Side-chain replacements in a minibinder against arylmalonate decarboxylase

The binder covered a mostly helical surface of arylmalonate decarboxylase from Oscillospiraceae. A phenylalanine and two tyrosines gave this patch an aromatic centre, bordered by arginines, aspartates and a lysine. Two helices of the 69-residue binder lay across it. All structures and binding effects described here were computed, and none was measured.

Target sequence: MMGQPLSVGLICPGGGVKNPENEMGKYKPDDVTILAERIPLAKIDVEVLSRFADEADGAAVRLAERGAQVIALNCTSGSFIRGAGYDREIIERLERSCGLPVTTTTTAVTEALTTLGIRKMAMVTPYPDAVNEIEIRFMRDSGYDVLSCKGLGIVQMNLVAQVPFDRIYSTVRDAFTPACEGIFVSCAGFRVIDYIRGLESDFGRPVVTSNQATLWKLMRMMGRTEDLKAGSLFTK

Starting binder sequence: MDDGKTYEEQAADNLEEKRDAFLLFSRTLAELAAEALEDGSLSPGQKAAAIREAYDDFMENLEHRITTP

The predicted pose of the binder on its target:
Amino acid sequence: MMGQPLSVGLICPGGGVKNPENEMGKYKPDDVTILAERIPLAKIDVEVLSRFADEADGAAVRLAERGAQVIALNCTSGSFIRGAGYDREIIERLERSCGLPVTTTTTAVTEALTTLGIRKMAMVTPYPDAVNEIEIRFMRDSGYDVLSCKGLGIVQMNLVAQVPFDRIYSTVRDAFTPACEGIFVSCAGFRVIDYIRGLESDFGRPVVTSNQATLWKLMRMMGRTEDLKAGSLFTK
Amino acid sequence: MDDGKTYEEQAADNLEEKRDAFLLFSRTLAELAAEALEDGSLSPGQKAAAIREAYDDFMENLEHRITTP
């Protein structure tokens, strides 16, 4: 039974790009509203990314004041950059600050991978190699095996949303081997959610993307289990 | 490129990859257009905008595929 309006909060990288809101907005239930707060993040660089979550407490409090009921720190690299366990530290700190349930995109991704039975994966990212190596280590320390990782080497955060899906498709094809149990396309900046079903069909494997997994986790945190049709993850 | 395949076999694989990508782009355009038309929460102007966005995305992917070796 539909009751009160439902609101989810996103803490996103700044720069005016609304890709996470746009992707999630296409697939969220009609009775769910997305509220966003932004933290400046111009470059995909280890030092800059290491500080992203440090600035998130105020955004979480503002989202709570705006009526969010659950919150995601919606930056994949910003939640894995300090290694395995860092995402849990972010969650604990932000929950203390705002009094609401919190997740991160990296936490949502790892939960999605486990839910789909994906341990061995192909991984595609927009990142430079320094960031890719940290993500690979994060996944390995978290119990996953990244069989192949292909990155695009993009340094300017605002350029990620300009990547046409055709380039993402080719990169997935380059990374994929039949030994992979699934495919992970990393980063909230990639425009990819509309293509998840097609990728799953073409490659015969489940696909996880950052915004897909974050939306999935936020819905589950609110007790919602509808199939939102953004890939096989939503049947779980 | 030295995977034991002839030049002709590699050319056929490349053509298959291009065909598969194009078919995915085309199916995705058709799916998004149908979903916009069936969405009762959208005004006619919003439906038109959603379909135009899907077409623009399809053309972006097609143009990238055509201009990429």

Each trial altered the working design, meaning the best binder so far, and was compared with it.

1. The binder was changed by E17K, on its first helix, where Glu17 had formed a salt bridge with target Arg173. A large predicted enhancement of binding followed. Lys17 still lay against Arg173, and later models showed it pairing with target Asp174, so a positive charge may suit this spot despite the neighbouring arginine. The replacement was kept.

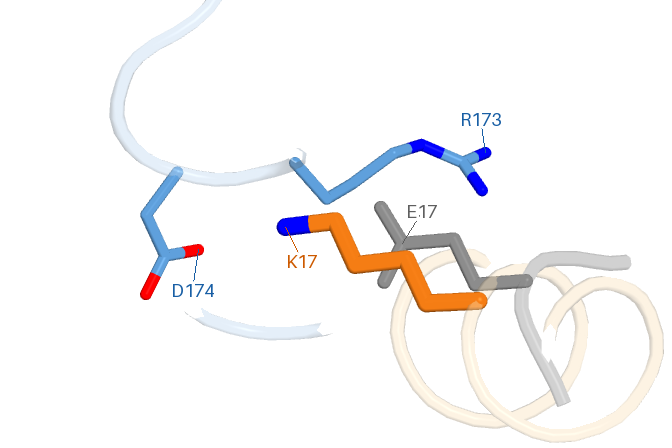
E17K beside target Arg173 and Asp174, with the old side chain gray, the new one orange and target residues blue. These views use one predicted model apiece and draw its polar contacts as dashes; the description keeps to bonds found in a majority of the models.

2. E31M replaced a glutamate that only grazed target Arg197. Binding was predicted to be tighter than with the working design. Met31 rested against Arg197, probably because a flexible nonpolar chain can cover the hydrocarbon part of an arginine. It was carried forward.

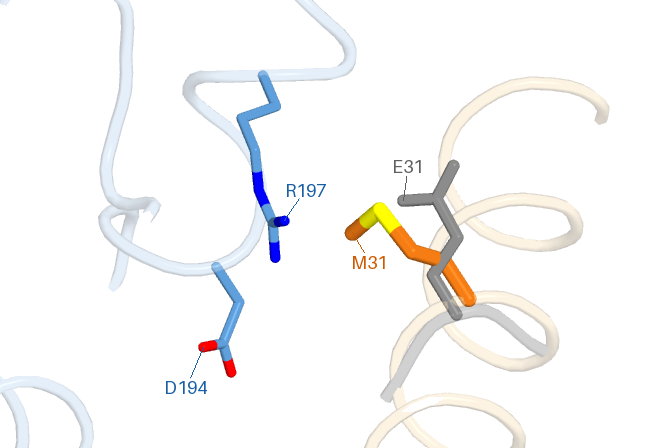
E31M with target Asp194 and Arg197.

3. A50K, E60W and R65I came together on the second helix. Ala50 had no lasting contact, Glu60 touched target Pro164 and paired with Arg191, and Arg65 paired with target Asp166. Predicted binding improved. Trp60 spread over target Gln162, Val163, Pro164 and Arg191, Ile65 leaned on Asp166, and Lys50 just brushed target Lys26. The broad indole ring plausibly helped, though its share was not isolated. All three joined the working design.

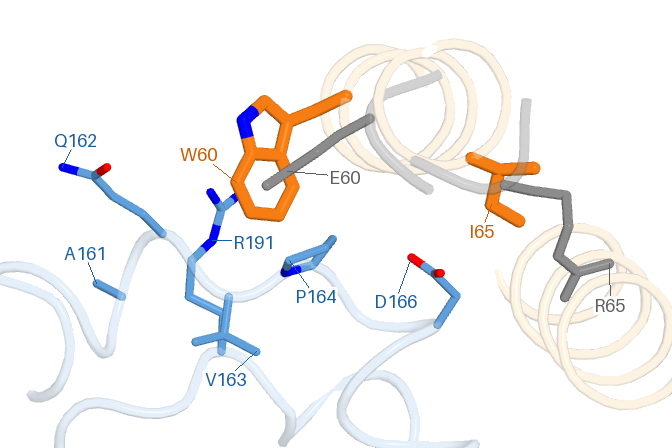
E60W and R65I with target Gln162, Val163, Pro164, Asp166 and Arg191.

4. T28Y enlarged a first-helix threonine that sat against target Asp194 and Tyr195. With it in place, the target was predicted to be engaged far worse. Tyr28 hydrogen-bonded to target Asp202 and the backbone of Gly198 and Leu199, but the binder shifted and its Glu16 lost Arg173. The ring was probably too large for the original fit, so Thr28 stayed.

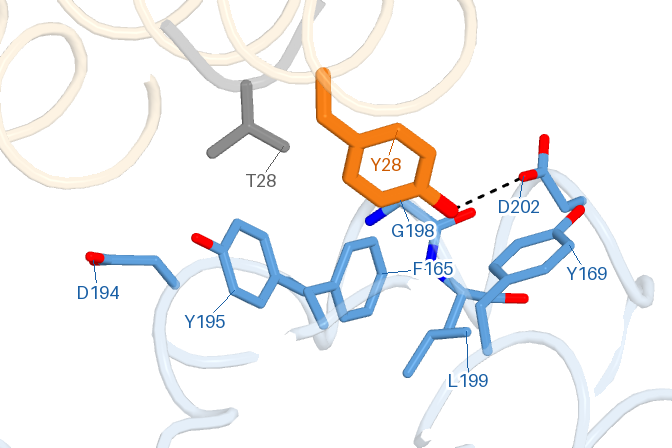
T28Y among target Asp194, Tyr195, Gly198, Leu199 and Asp202.

5. The binder received F25P, E53Q and N61L. Phe25 had touched target Phe165 and Tyr195, Glu53 had touched target Lys26, and Asn61 had hydrogen-bonded to Tyr195 and the Phe165 backbone. The computed result was a large impairment. Pro25 and Gln53 kept the same neighbours, while Leu61 met Pro164 and Phe165 without those hydrogen bonds. Their loss, or a helix strained by proline, could explain the decline. None was retained.

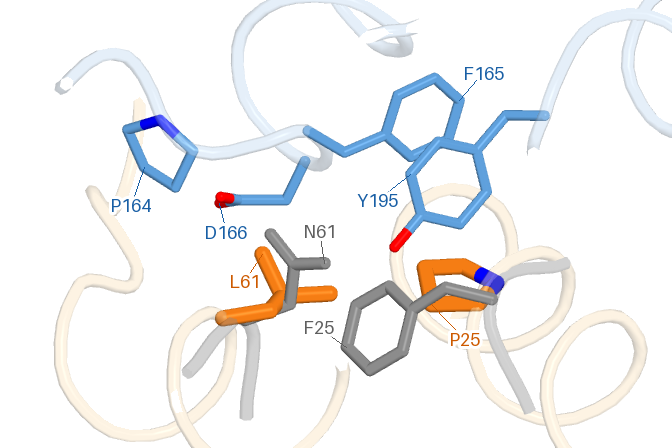
N61L and F25P with target Pro164, Phe165, Asp166 and Tyr195.

6. A21L added bulk where Ala21 nestled against target Asp166 and Tyr169. Binding was expected to be much looser. Leu21 additionally reached target Phe165, but binder Lys17 lost its contacts with Arg173 and Asp174. A small residue here may let the first helix sit close, and alanine remained.

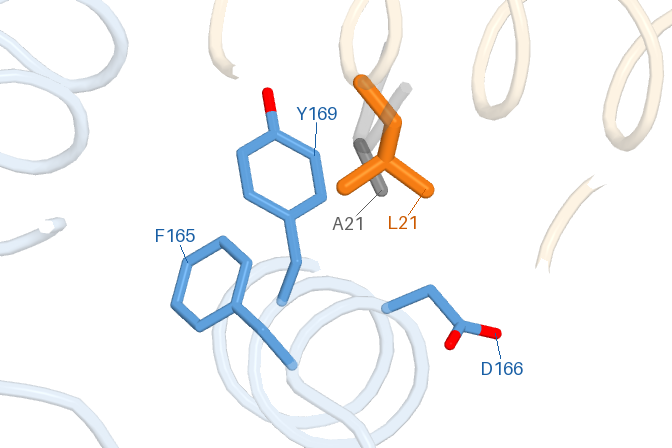
A21L with target Phe165, Asp166 and Tyr169.

7. K17E, D20P and N61Q were combined. Lys17 had contacted target Ser170, Arg173 and Asp174, Asp20 had touched target Tyr169 and paired with Arg173, and Asn61 had linked target Phe165 and Tyr195. Modelled binding suffered greatly. Glu17 paired with Arg173 instead of Asp174, Pro20 lacked the salt bridge, and Gln61 kept the Phe165 backbone bond but not the one to Tyr195. Any of these could have contributed, as could proline in a helix, and the set was dropped.

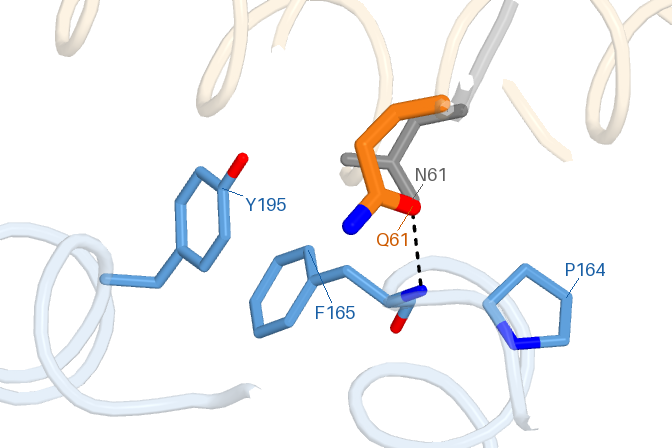
N61Q with target Pro164, Phe165 and Tyr195.

8. E16K reversed the charge of a glutamate salt-bridged to target Arg173. With lysine there, the target was predicted to be engaged about as well as before. Lys16 placed a like charge near the arginine, apparently at little cost, perhaps because water screens this edge of the interface. The working design kept Glu16.

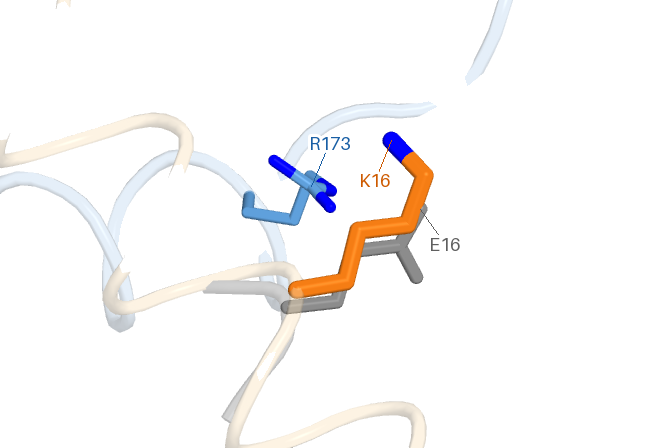
E16K beside target Arg173.

9. The binder was altered by K18H, at a first-helix lysine with no persistent target contact. Essentially no net effect on binding was computed. His18 reached target Asp166, while binder Glu16 lost Arg173 and binder Lys17 lost Ser170. Gains and losses may have cancelled, and the replacement was not adopted.

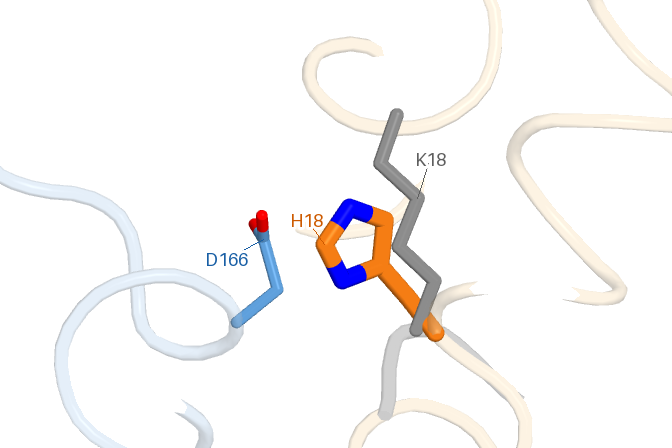
K18H beside target Asp166.

10. A21Y, F25W and K50L were tried together. Ala21 had lain against target Asp166 and Tyr169, Phe25 against target Phe165 and Tyr195, and Lys50 had scarcely reached target Lys26. The prediction was for far looser binding. The variant could not be placed reliably, so its contacts were unknown, though two enlarged side chains a helical turn apart may have crowded the interface. It was set aside.

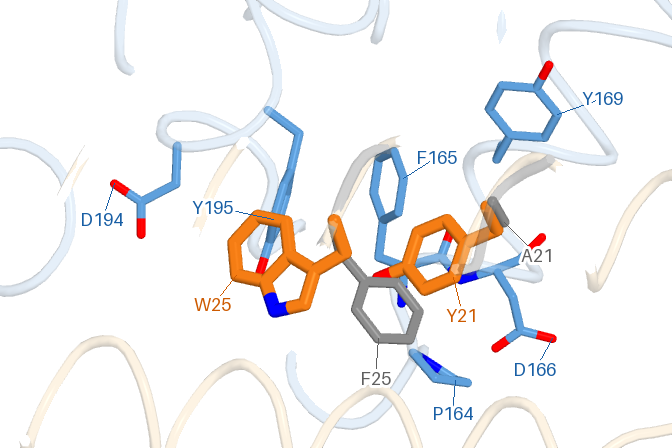
A21Y and F25W laid onto the earlier design's pose, with target Phe165, Asp166, Tyr169 and Tyr195.

11. M31Y, W60Q and N61F replaced the methionine on target Arg197, the tryptophan over the target loop around Pro164, and the asparagine bonded to target Phe165 and Tyr195. Predicted binding fell sharply. No trustworthy arrangement of the complex emerged to show why. Giving up both the indole surface and the asparagine's hydrogen bonds was a plausible cause, and the working design stood.

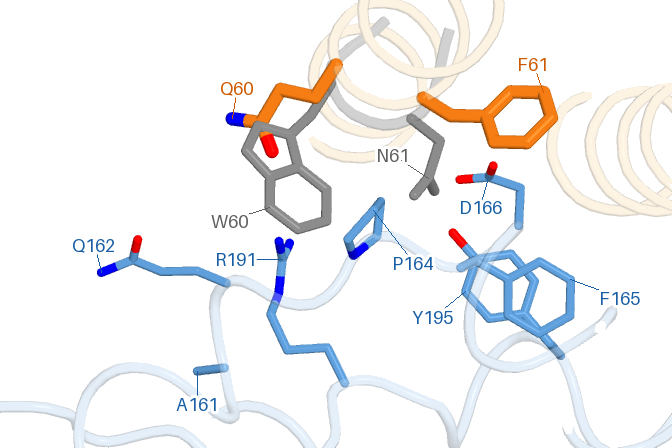
W60Q and N61F with target Gln162, Pro164, Phe165, Arg191 and Tyr195.

12. F25Y, R27K and S41N were introduced. Phe25 had met target Phe165 and Tyr195, Arg27 had paired with target Asp202, and Ser41, in a binder loop, had skimmed target Asp30. With these in place, modelled engagement was far worse. Tyr25 added a hydrogen bond to the target Asp166 backbone, Lys27 kept the salt bridge, and Asn41 had no stable contact, while binder Glu53 and Asp57 lost target Lys26. Accommodating the hydroxyl may have been costly, but the contacts did not single out a cause. None was kept.

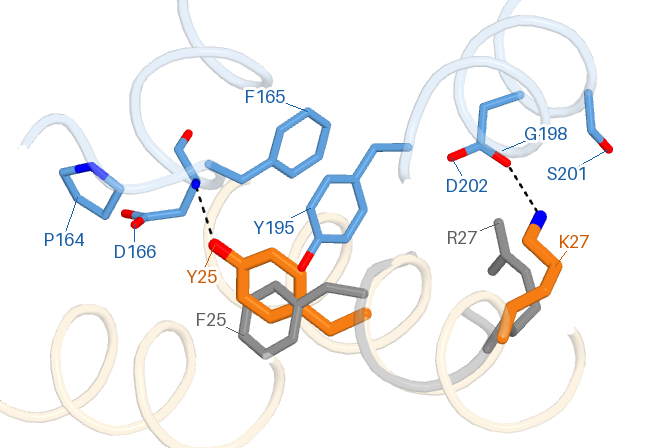
F25Y and R27K with target Phe165, Asp166, Tyr195 and Asp202.

13. The binder was changed by R27P, at the first-helix arginine paired with target Asp202. A severe predicted impairment followed, with no dependable placement on the target. Proline has neither a charge nor a backbone NH, so it probably disturbed the helix as well as removing the salt bridge. Arg27 stayed.

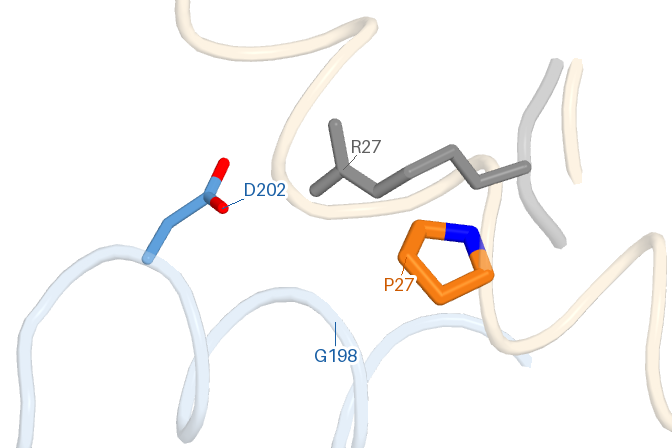
R27P laid onto the earlier design's pose, with target Gly198 and Asp202.

14. M31Q exchanged the methionine on target Arg197 for a polar residue of similar length. In prediction, binding was about indistinguishable from that of the working design. Gln31 also lay against Arg197, suggesting that a long, uncharged side chain mattered more here than a strictly nonpolar one. Met31 was retained.

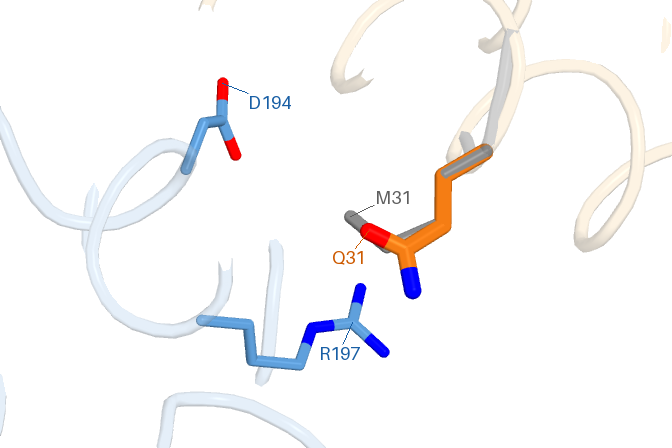
M31Q with target Asp194 and Arg197.

15. E53D, D57Y and H64Y all fell on the second helix. Glu53 had touched target Lys26, Asp57 had bridged target Lys26 and Arg191 while close to Asp194, and His64 had touched target Pro164. Computed binding suffered badly. Asp53 paired with Lys26 but approached the like-charged Asp194, and Tyr64 stayed on Pro164. Tyr57 lay against Arg191 and Tyr195 and bonded to the Arg191 backbone, which may not have repaid the lost salt bridges. The combination was discarded.

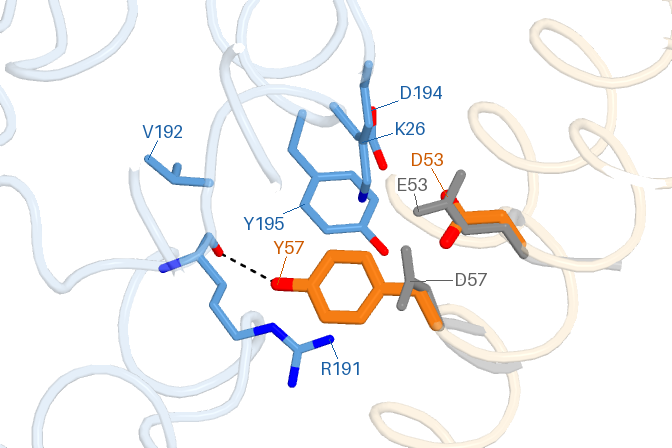
D57Y and E53D with target Lys26, Arg191, Asp194 and Tyr195.

16. D20V replaced the aspartate that touched target Tyr169 and paired with Arg173. With valine in place, the target was predicted to be engaged less well. Val20 kept the Tyr169 contact but could not form the salt bridge, the likely cost, and its branched side chain also suits helices poorly. Asp20 remained.

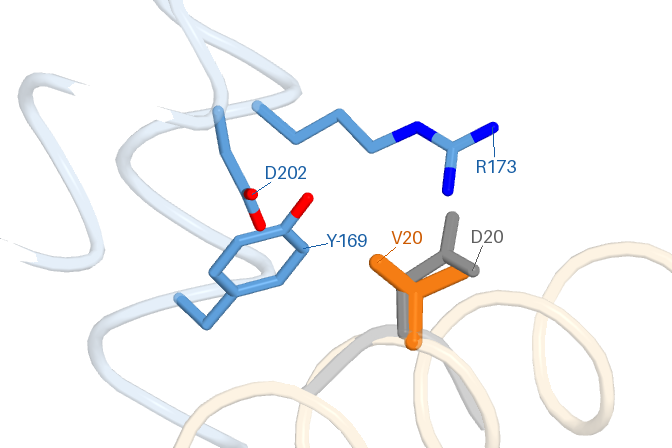
D20V with target Tyr169, Arg173 and Asp202.

17. The binder received E53R, where Glu53 had rested against target Lys26. No appreciable change in predicted binding followed. Arg53 made no sustained contact, suggesting that this position contributed little. Glu53 was kept.

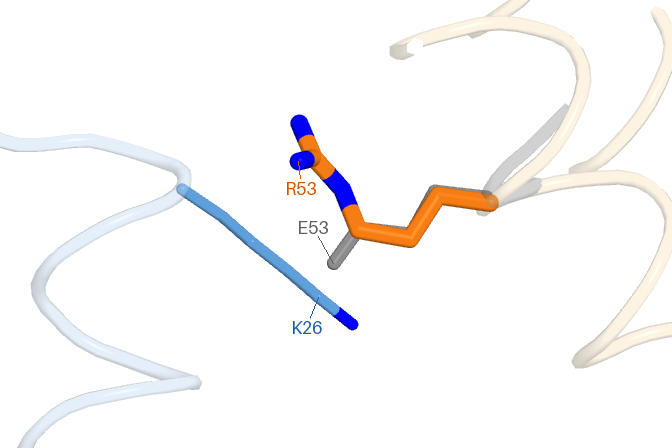
E53R beside target Lys26.

The best design overall came from trial 3 and carried E17K, E31M, A50K, E60W and R65I. It was predicted to bind far better than the start, with a confidently modelled interface.

Final binder sequence: MDDGKTYEEQAADNLEKKRDAFLLFSRTLAMLAAEALEDGSLSPGQKAAKIREAYDDFMWNLEHIITTP

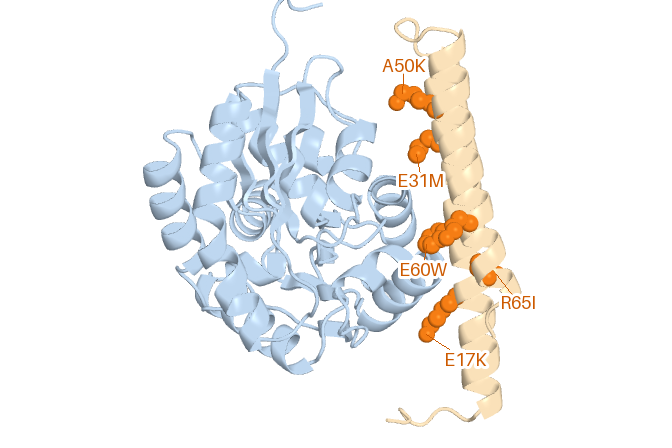
The whole final complex, with the target pale blue, the binder pale orange and side chains that differ from the start as orange spheres.

Over the target's aromatic centre of Phe165, Tyr169 and Tyr195, the predictions favored a close fit: small binder residues at 21 and 28, beside nonpolar Phe25 and Leu24, the latter never varied. They also favored designs with hydrogen-bonding Asn61, a broad Trp60 over the target loop and Ile65 on target Asp166, although these positions, like 25, were changed only in combinations.

Around the rim, the predictions favored lysine at binder position 17 near target Asp174, aspartate at 20 facing Arg173, and a long, uncharged side chain at 31 against Arg197. Less direct evidence supported keeping binder Arg27 opposite target Asp202, and binder Asp57 between target Lys26 and Arg191. Binder positions 16, 18 and 53 tolerated the single replacements tried. The changes to avoid were added bulk at 21 or 28, proline in the first helix and, probably, the loss of either Asn61 hydrogen bond.